# Mutating a nanobody against a phage AAA domain protein

A methionine at the end of a target helix marks the site, lying among leucines and an isoleucine and meeting both the framework and CDR2 of the starting nanobody (VHH). The target is an ATPase dynein-related AAA domain-containing protein from unclassified Caudoviricetes. All structures and binding outcomes here are computed, and none comes from an experiment.

Target sequence: MKEKILIIGRPGTGKTDLANVLAELMNYNLVEEVPSAQWLFVNAKPRTVYVSNSITRAEATVYLKDFTVIAVSNL

Starting nanobody: QWQLVESGGGLVQAGGSLRLSCTASGFTLSGRISGWYRQTAGNEREWVAFIFSESDLLYADSVKGRFTISRDNAKNTVYLQMNSLKPEDTAVYYCATIIQRGILYRAYWGQGTPVTVSS

This is the structural model for those sequences.
Amino acid sequence: MKEKILIIGRPGTGKTDLANVLAELMNYNLVEEVPSAQWLFVNAKPRTVYVSNSITRAEATVYLKDFTVIAVSNL
Amino acid sequence: QWQLVESGGGLVQAGGSLRLSCTASGFTLSGRISGWYRQTAGNEREWVAFIFSESDLLYADSVKGRFTISRDNAKNTVYLQMNSLKPEDTAVYYCATIIQRGILYRAYWGQGTPVTVSS
């Protein structure tokens, strides 16, 4: 099962609010403050929404190919 | 006025197909996250499918390989193609779209379209 979501973006862009909405809608777990893409590669669990201020889309493309990656900005 | 209107529900025999539509007015679906839910007679509401982008689609295990979510941005419509229907697919089907207001997000829901699959 590969149902894993990663929400990325700078602090203050609404990532946590989106994460809560998706976790509720999909009945997924929510894990915030993920330290790195490498950590997720090793530790990620299915049916979980992850939030990170520091992981980039490039890193997610390399390490996290089976994730749905959502980039949030307030620009 | 913002609206989401589902259509395409009805009565169909097991093994058959239906295509549900969810058309938005007052706002655009392009670039937003949309999904389909269903509520069965036991009042269990469960997610069915989500579209995050044209290449990022997620399905519940119970419908994988049978259902397909898609979006037509020109028609401002999200679809659910339901194939190989089973009696346990009988439910009211709801469409939802996630709306962003600044840093806040919320789900906006349609009124639902009933689907009955007879044996």

Numbering runs sequentially along each chain rather than by an antibody scheme. Each variant is built on and compared with the reference, meaning the best design so far, which is initially the starting nanobody.

## 1. p.Ala107Ser

Binder Ala107, in CDR3, rests against Leu25 of the target helix. With p.Ala107Ser applied, predicted binding is maintained. Serine keeps the same contact, suggesting that a small side chain fits with or without a hydroxyl. The reference keeps alanine.

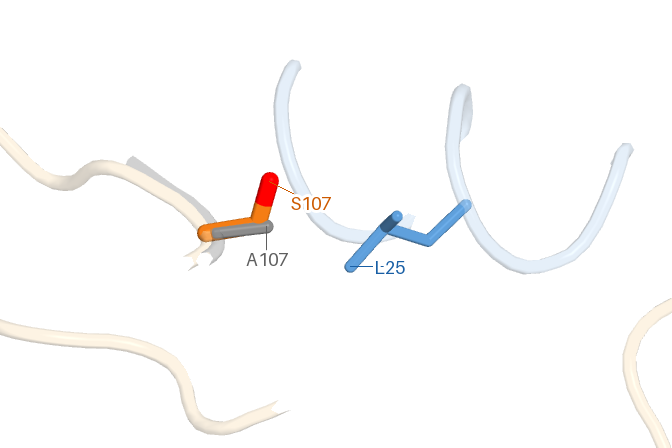
The p.Ala107Ser mutation beside target Leu25, with the old side chain in gray, the new one in orange and the target in blue. Each close-up shows one of several predicted models, with close polar atoms joined by dashes; the text follows the consensus of the predictions, so the two can differ.

## 2. p.Tyr105Met

Binder Tyr105, in CDR3, lies over target Gly14, Asp17 and Leu18, and its backbone hydrogen-bonds to Asp17. The modelled grip of the p.Tyr105Met variant loosens. Methionine preserves the hydrogen bond, but both it and binder Ile103 lose touch with Gly14. A flexible chain probably covers this surface less well than a broad ring, and contacts gained elsewhere do not compensate. Tyrosine stays.

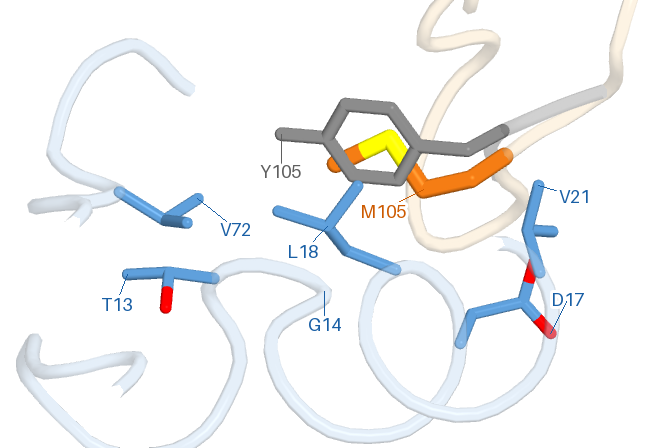
The p.Tyr105Met mutation with target Gly14, Asp17, Leu18 and their neighbours.

## 3. p.Ile33Val

Binder Ile33, in CDR1, only grazes target Leu18, Leu22 and Ile70. Versus the reference, p.Ile33Val is predicted to bind worse. Valine, one carbon shorter, retains just a faint contact with Leu22. Isoleucine may fill useful space over this hydrophobic patch despite its light touch, and it is kept.

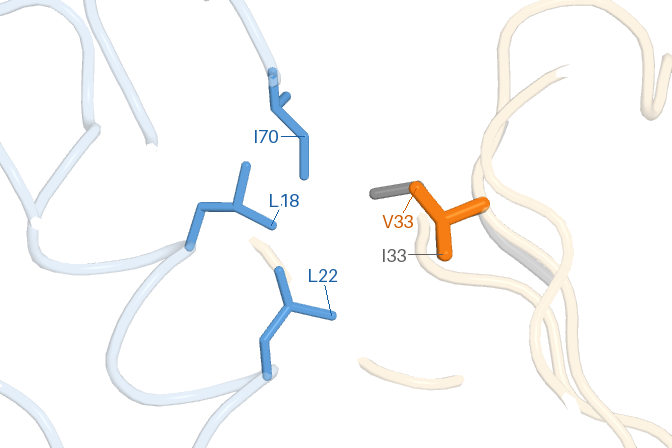
The p.Ile33Val mutation near target Leu18, Leu22 and Ile70.

## 4. p.Leu58Asn

Binder Leu58, in CDR2, makes nonpolar contact with target Ile5 and Met26. Following p.Leu58Asn, the nanobody is expected to bind about as tightly as the reference. Asparagine keeps Met26 and hydrogen-bonds to target Tyr28 and the Lys2 backbone. It gives up Ile5, however, and binder Trp47 parts from Tyr28. Polar gains seem to balance lost packing, and the reference is unchanged.

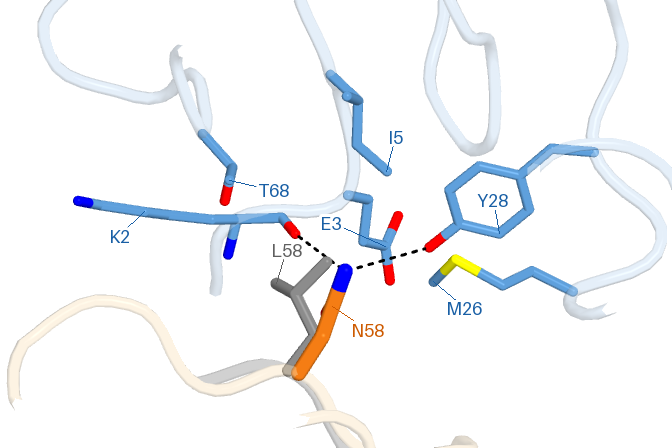
The p.Leu58Asn mutation among target Lys2, Ile5, Met26 and Tyr28.

## 5. p.Leu58Gln

The same binder leucine, set against target Ile5 and Met26, now becomes glutamine. With p.Leu58Gln applied, computed binding is enhanced. Glutamine keeps both contacts, reaches target Lys2 and Glu3, and hydrogen-bonds to Tyr28, Thr68 and the Lys4 backbone. Being one methylene longer than asparagine, it can probably supply the packing while delivering its amide to the polar groups beyond. This variant becomes the reference.

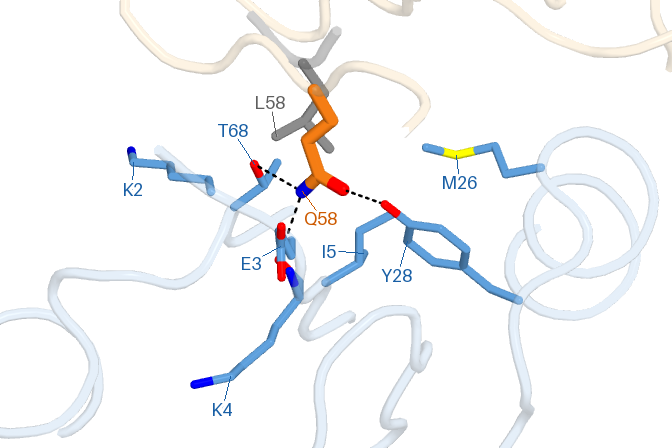
The p.Leu58Gln mutation among target Lys4, Ile5, Met26, Tyr28 and Thr68.

## 6. p.Ile33Leu

Binder Ile33, lightly brushing target Leu18, Leu22 and Ile70, is swapped for its isomer. The predicted grip of the p.Ile33Leu variant loosens. Leucine settles more firmly on Leu22 alone, while binder Trp47 loses its hydrogen bond to the target Met26 backbone. Taken with the valine result, this suggests that both the length and the branching of isoleucine matter. The mutation is dropped.

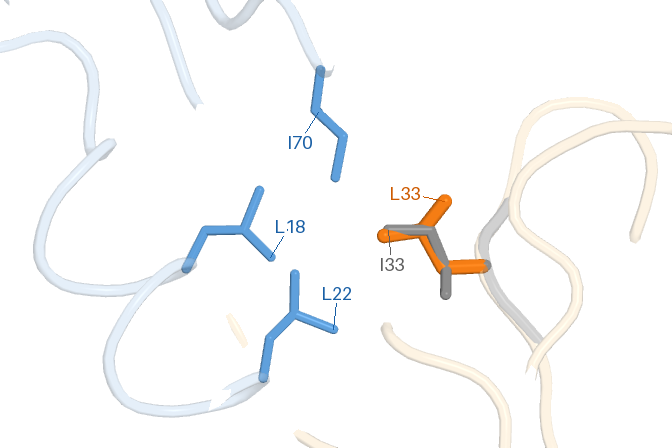
The p.Ile33Leu mutation near target Leu18, Leu22 and Ile70.

## 7. p.Ile98Asp

Binder Ile98, in CDR3, sits against Leu22 and Leu25 of the target helix. Versus the reference, p.Ile98Asp binds far worse in the prediction. Aspartate finds no lasting partner, and binder Tyr105 loses its backbone hydrogen bond to target Asp17. A carboxylate is costly to bury against leucines, which probably both removes the local packing and unsettles the loop. Isoleucine stays.

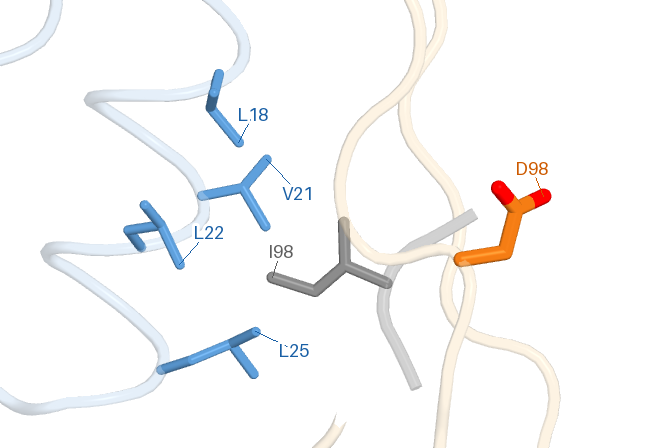
The p.Ile98Asp mutation with target Leu18, Val21, Leu22 and Leu25.

## 8. p.Tyr105Ile

Isoleucine replaces binder Tyr105, which covers target Gly14, Asp17 and Leu18 and bonds to Asp17 through its backbone. Following p.Tyr105Ile, the nanobody is predicted to bind much less tightly. Isoleucine touches the same residues, but the hydrogen bond disappears, as does the contact of binder Ile103 with target Thr13. Branching next to the main chain may shift this stretch of CDR3. The reference stands.

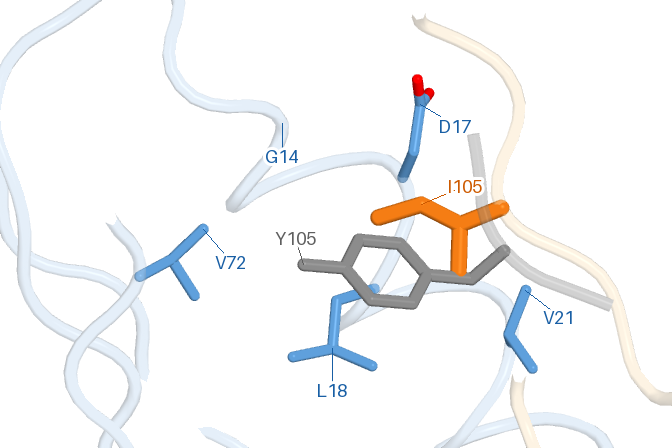
The p.Tyr105Ile mutation with target Gly14, Asp17, Leu18, Val21 and Val72.

## 9. p.Ile103Ser

Binder Ile103, in CDR3, leans on Thr13 and Gly14 of a target loop. With p.Ile103Ser applied, modelled binding is maintained. Serine merely skims that loop and nearby target Asp17 and Asn74. Since losing the bulk costs so little, isoleucine's packing probably contributes little here. The reference is unchanged.

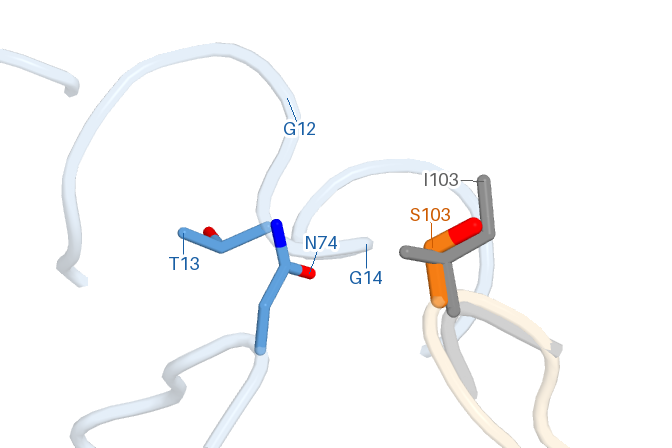
The p.Ile103Ser mutation beside target Gly12, Thr13, Gly14 and Asn74.

## 10. p.Phe52Val

Binder Phe52, in CDR2, spans Leu22 and Met26 on the target helix and Ile5, Thr68 and Ile70 on the target strands. The computed grip of the p.Phe52Val variant loosens sharply. Valine reaches only Thr68 and Ile70. Hydrophobic character alone appears insufficient, because bridging helix and strands takes the reach of a large side chain. Phenylalanine stays.

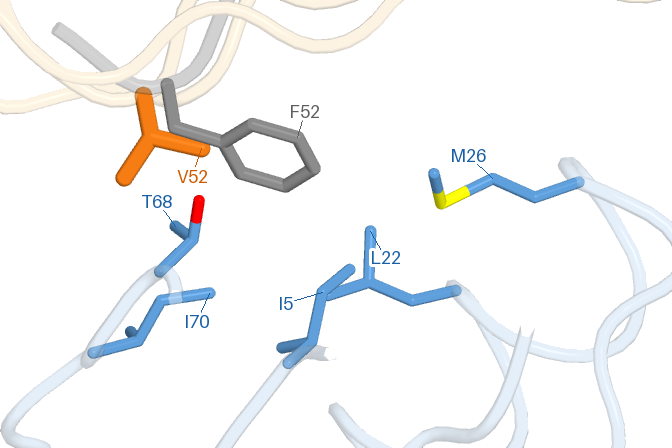
The p.Phe52Val mutation among target Ile5, Leu22, Met26, Thr68 and Ile70.

## 11. p.Ile103Thr

Threonine takes the place of binder Ile103, next to target Thr13 and Gly14. Versus the reference, p.Ile103Thr is predicted to bind about equally well. Threonine, branched like isoleucine, preserves both contacts. Serine weakens them and fares the same, so they seem to carry little weight. The mutation is not carried forward.

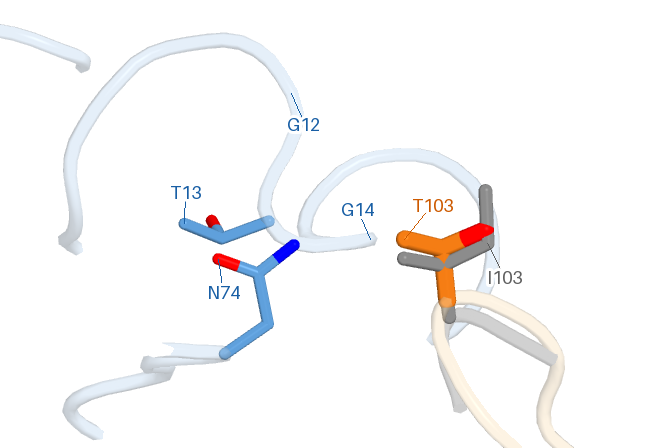
The p.Ile103Thr mutation beside target Gly12, Thr13, Gly14 and Asn74.

## 12. p.Asp56Tyr

Binder Asp56, in CDR2, forms a salt bridge with target Lys2 and touches Thr68. Following p.Asp56Tyr, the nanobody is expected to bind far less tightly. Tyrosine still meets Thr68 but cannot pair charges with the lysine, and binder Gln58 slips off target Ile5. The missing charge is a likely cause, perhaps compounded by the ring's bulk. Aspartate is retained.

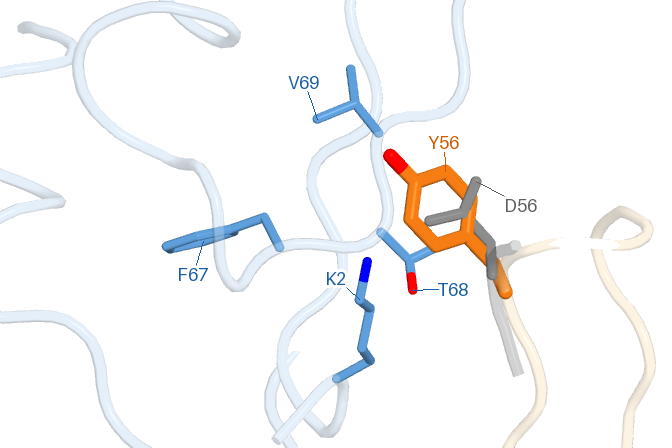
The p.Asp56Tyr mutation with target Lys2, Phe67, Thr68 and Val69.

## 13. p.Gln100Arg

Binder Gln100, in CDR3, has no persistent contact with the target. With p.Gln100Arg applied, predicted binding is enhanced. Arginine hydrogen-bonds to the backbones of target Thr13 and Ser73 and lies against Leu75. Its length and its guanidinium group, a good donor to backbone carbonyls, probably let it link the glycine-rich loop to the target's C-terminal tail. The new reference carries p.Leu58Gln + p.Gln100Arg.

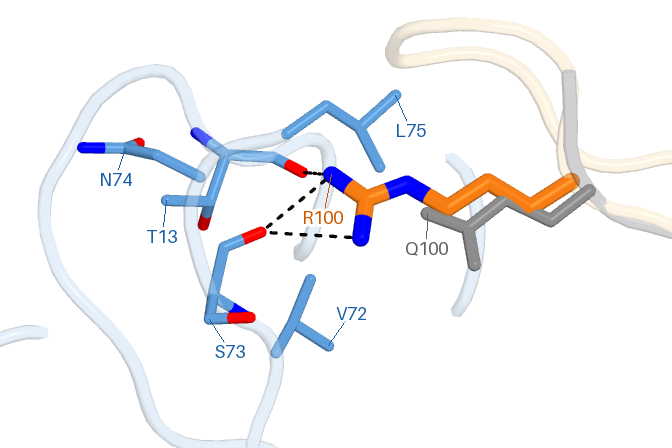
The p.Gln100Arg mutation with target Thr13, Ser73, Leu75 and their neighbours.

## 14. p.Tyr105Leu

Binder Tyr105 still lies over target Gly14, Asp17 and Leu18, with its backbone bonded to Asp17. The modelled grip of the p.Tyr105Leu variant loosens greatly. Leucine trades Gly14 for target Val21 and loses the hydrogen bond, while binder Arg100 loses its bonds to the target backbone. The ring plausibly positions much of CDR3. Methionine, the only replacement to preserve the Asp17 bond, also does the least harm. Tyrosine stays.

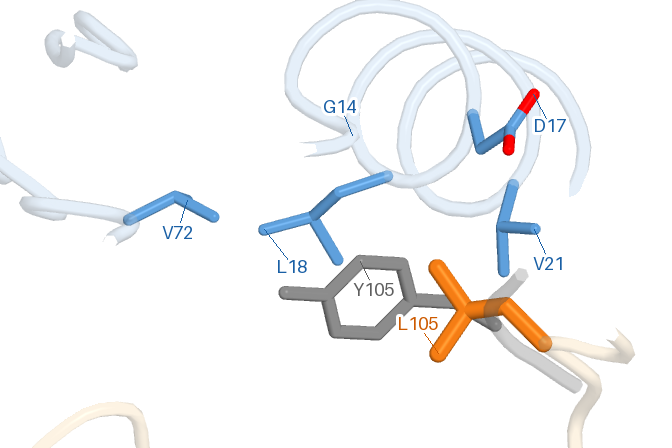
The p.Tyr105Leu mutation with target Gly14, Asp17, Leu18, Val21 and Val72.

## 15. p.Gln58Asp

Binder Gln58 touches target Lys2, Glu3, Ile5 and Met26 and hydrogen-bonds to Tyr28, Thr68 and the Lys4 backbone. Versus the reference, p.Gln58Asp is computed to bind worse. That network gives way to hydrogen bonds with the Lys2 and Glu3 backbones, and binder Trp47 loses its bond to Met26. Aspartate is probably too short and too polar to combine packing with hydrogen bonding as glutamine does. The reference stands.

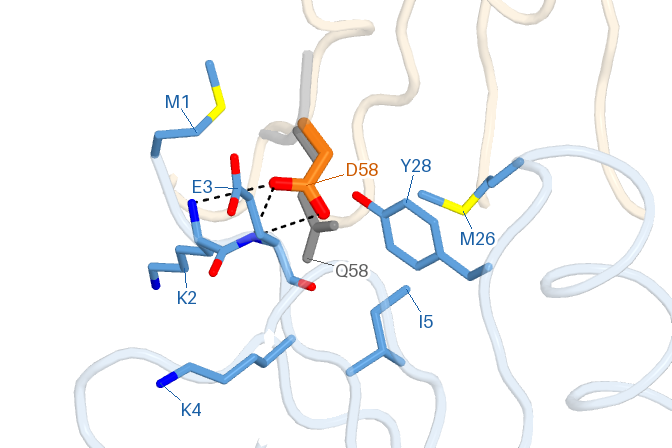
The p.Gln58Asp mutation among target Lys2, Glu3, Lys4, Ile5, Met26 and Tyr28.

## 16. p.Ser55Gly

Binder Ser55, in CDR2, makes only glancing contact with target Lys2. Following p.Ser55Gly, the nanobody is predicted to bind more tightly. Glycine has no stable contact of its own, but binder Glu54 gains a salt bridge with target Arg57, and binder Asp56 now rests against Lys2. Farther off, binder Ala107 leaves target Leu25. Glycine allows backbone angles that other residues resist, so it may let the loop place its acidic neighbours better. The mutation joins the reference.

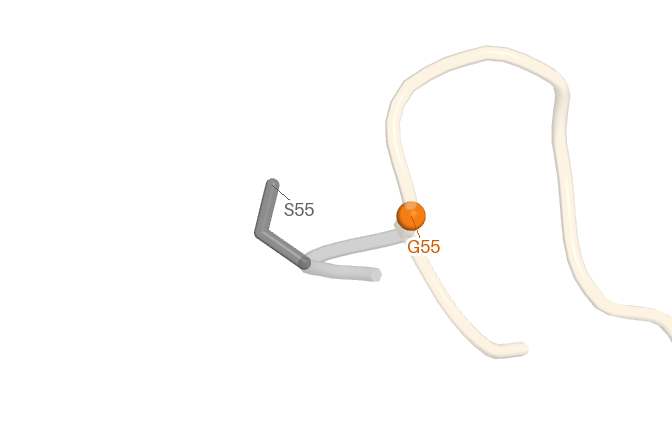
The p.Ser55Gly mutation, with no target residue near enough to be drawn.

## 17. p.Asp56Arg

Binder Asp56 now lies against target Lys2 and Thr68, with a salt bridge to the first and a hydrogen bond to the second. With p.Asp56Arg applied, predicted binding is greatly reduced. Arginine still touches Thr68 and hydrogen-bonds to the backbones of target Lys65, Asp66 and Phe67, but the salt bridge is gone. Tyrosine loses it too, suggesting that the charge pair is worth more than these new bonds. Aspartate stays.

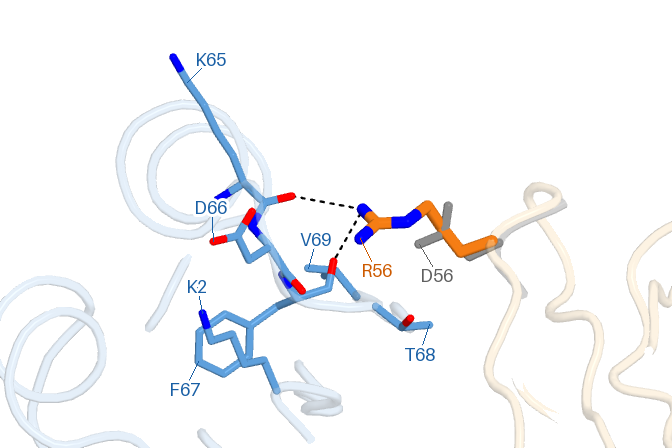
The p.Asp56Arg mutation with target Lys2, Lys65, Asp66, Phe67 and Thr68.

## 18. p.Gly102Glu

Binder Gly102, in CDR3, is just within reach of target Leu75. The computed grip of the p.Gly102Glu variant neither tightens nor loosens appreciably. Glutamate likewise only brushes Leu75, so its charge probably stays in solvent. A new contact between binder Tyr37 and target Leu25 brings no evident benefit. The reference keeps glycine.

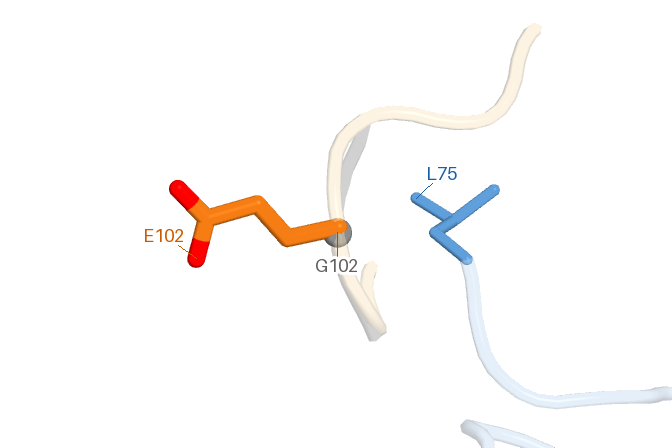
The p.Gly102Glu mutation near target Leu75.

## 19. p.Ile103Arg

Arginine replaces binder Ile103, which adjoins target Thr13 and Gly14. Versus the reference, p.Ile103Arg is expected to bind about equally well. It exchanges that packing for a hydrogen bond to the target Gly12 backbone. With serine and threonine also tolerated, the position appears largely indifferent to size and polarity. The reference is unchanged.

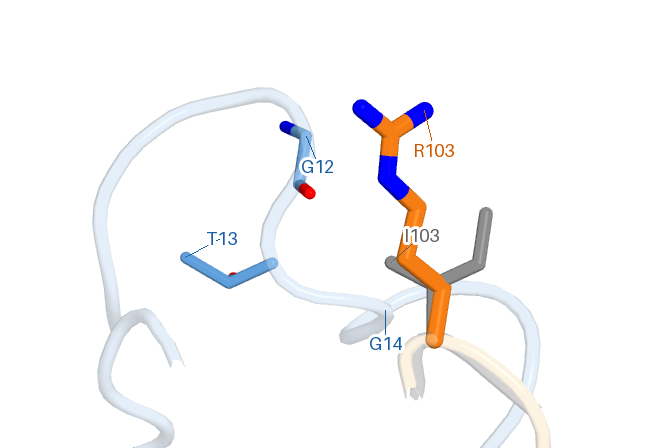
The p.Ile103Arg mutation beside target Gly12, Thr13 and Gly14.

## The resulting design

The best design carries p.Ser55Gly + p.Leu58Gln + p.Gln100Arg. It is predicted to bind far better than the starting nanobody, and its interface is modelled with confidence.

Final sequence: QWQLVESGGGLVQAGGSLRLSCTASGFTLSGRISGWYRQTAGNEREWVAFIFSEGDLQYADSVKGRFTISRDNAKNTVYLQMNSLKPEDTAVYYCATIIRRGILYRAYWGQGTPVTVSS

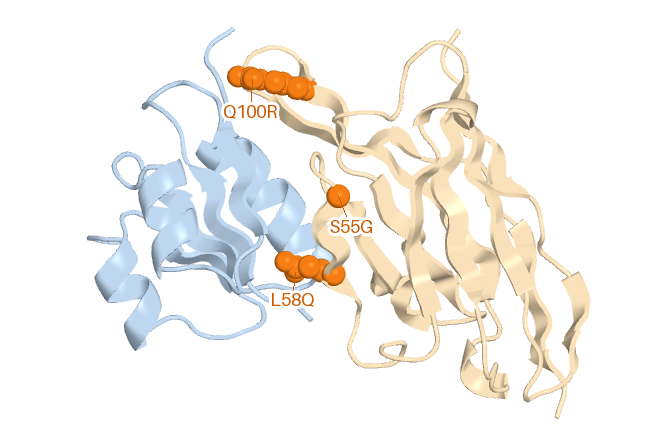
The whole complex, with the target in pale blue, the binder in pale orange and the changes p.Ser55Gly + p.Leu58Gln + p.Gln100Arg as orange spheres.

## What this target wants from a binder

The predictions favor a well-fitted hydrophobic cover for target Leu18, Leu22, Leu25 and Met26 and the adjoining Ile5 and Ile70. On the binder, that means a large aromatic at 52 and isoleucine at 33 and 98. Binder Trp47, Phe50 and Trp109 complete the cover, although no variant tests them.

Around this core, the models favor polar groups with enough reach. Glutamine at binder position 58 combines packing with hydrogen bonds, arginine at 100 engages the target backbone, and aspartate at 56 pairs with target Lys2. Glycine at 55 seems to help its acidic neighbours engage, while tyrosine at 105 appears to hold the CDR3 backbone against target Asp17.

The changes to avoid, given their large predicted losses, are a carboxylate at binder position 98, a small side chain at 52, loss of the negative charge at 56, and branched aliphatic residues at 105. Methionine at 105, aspartate at 58 and even conservative swaps at 33 also weaken predicted binding. Binder positions 102, 103 and 107 accept the substitutions tried but gain nothing from them.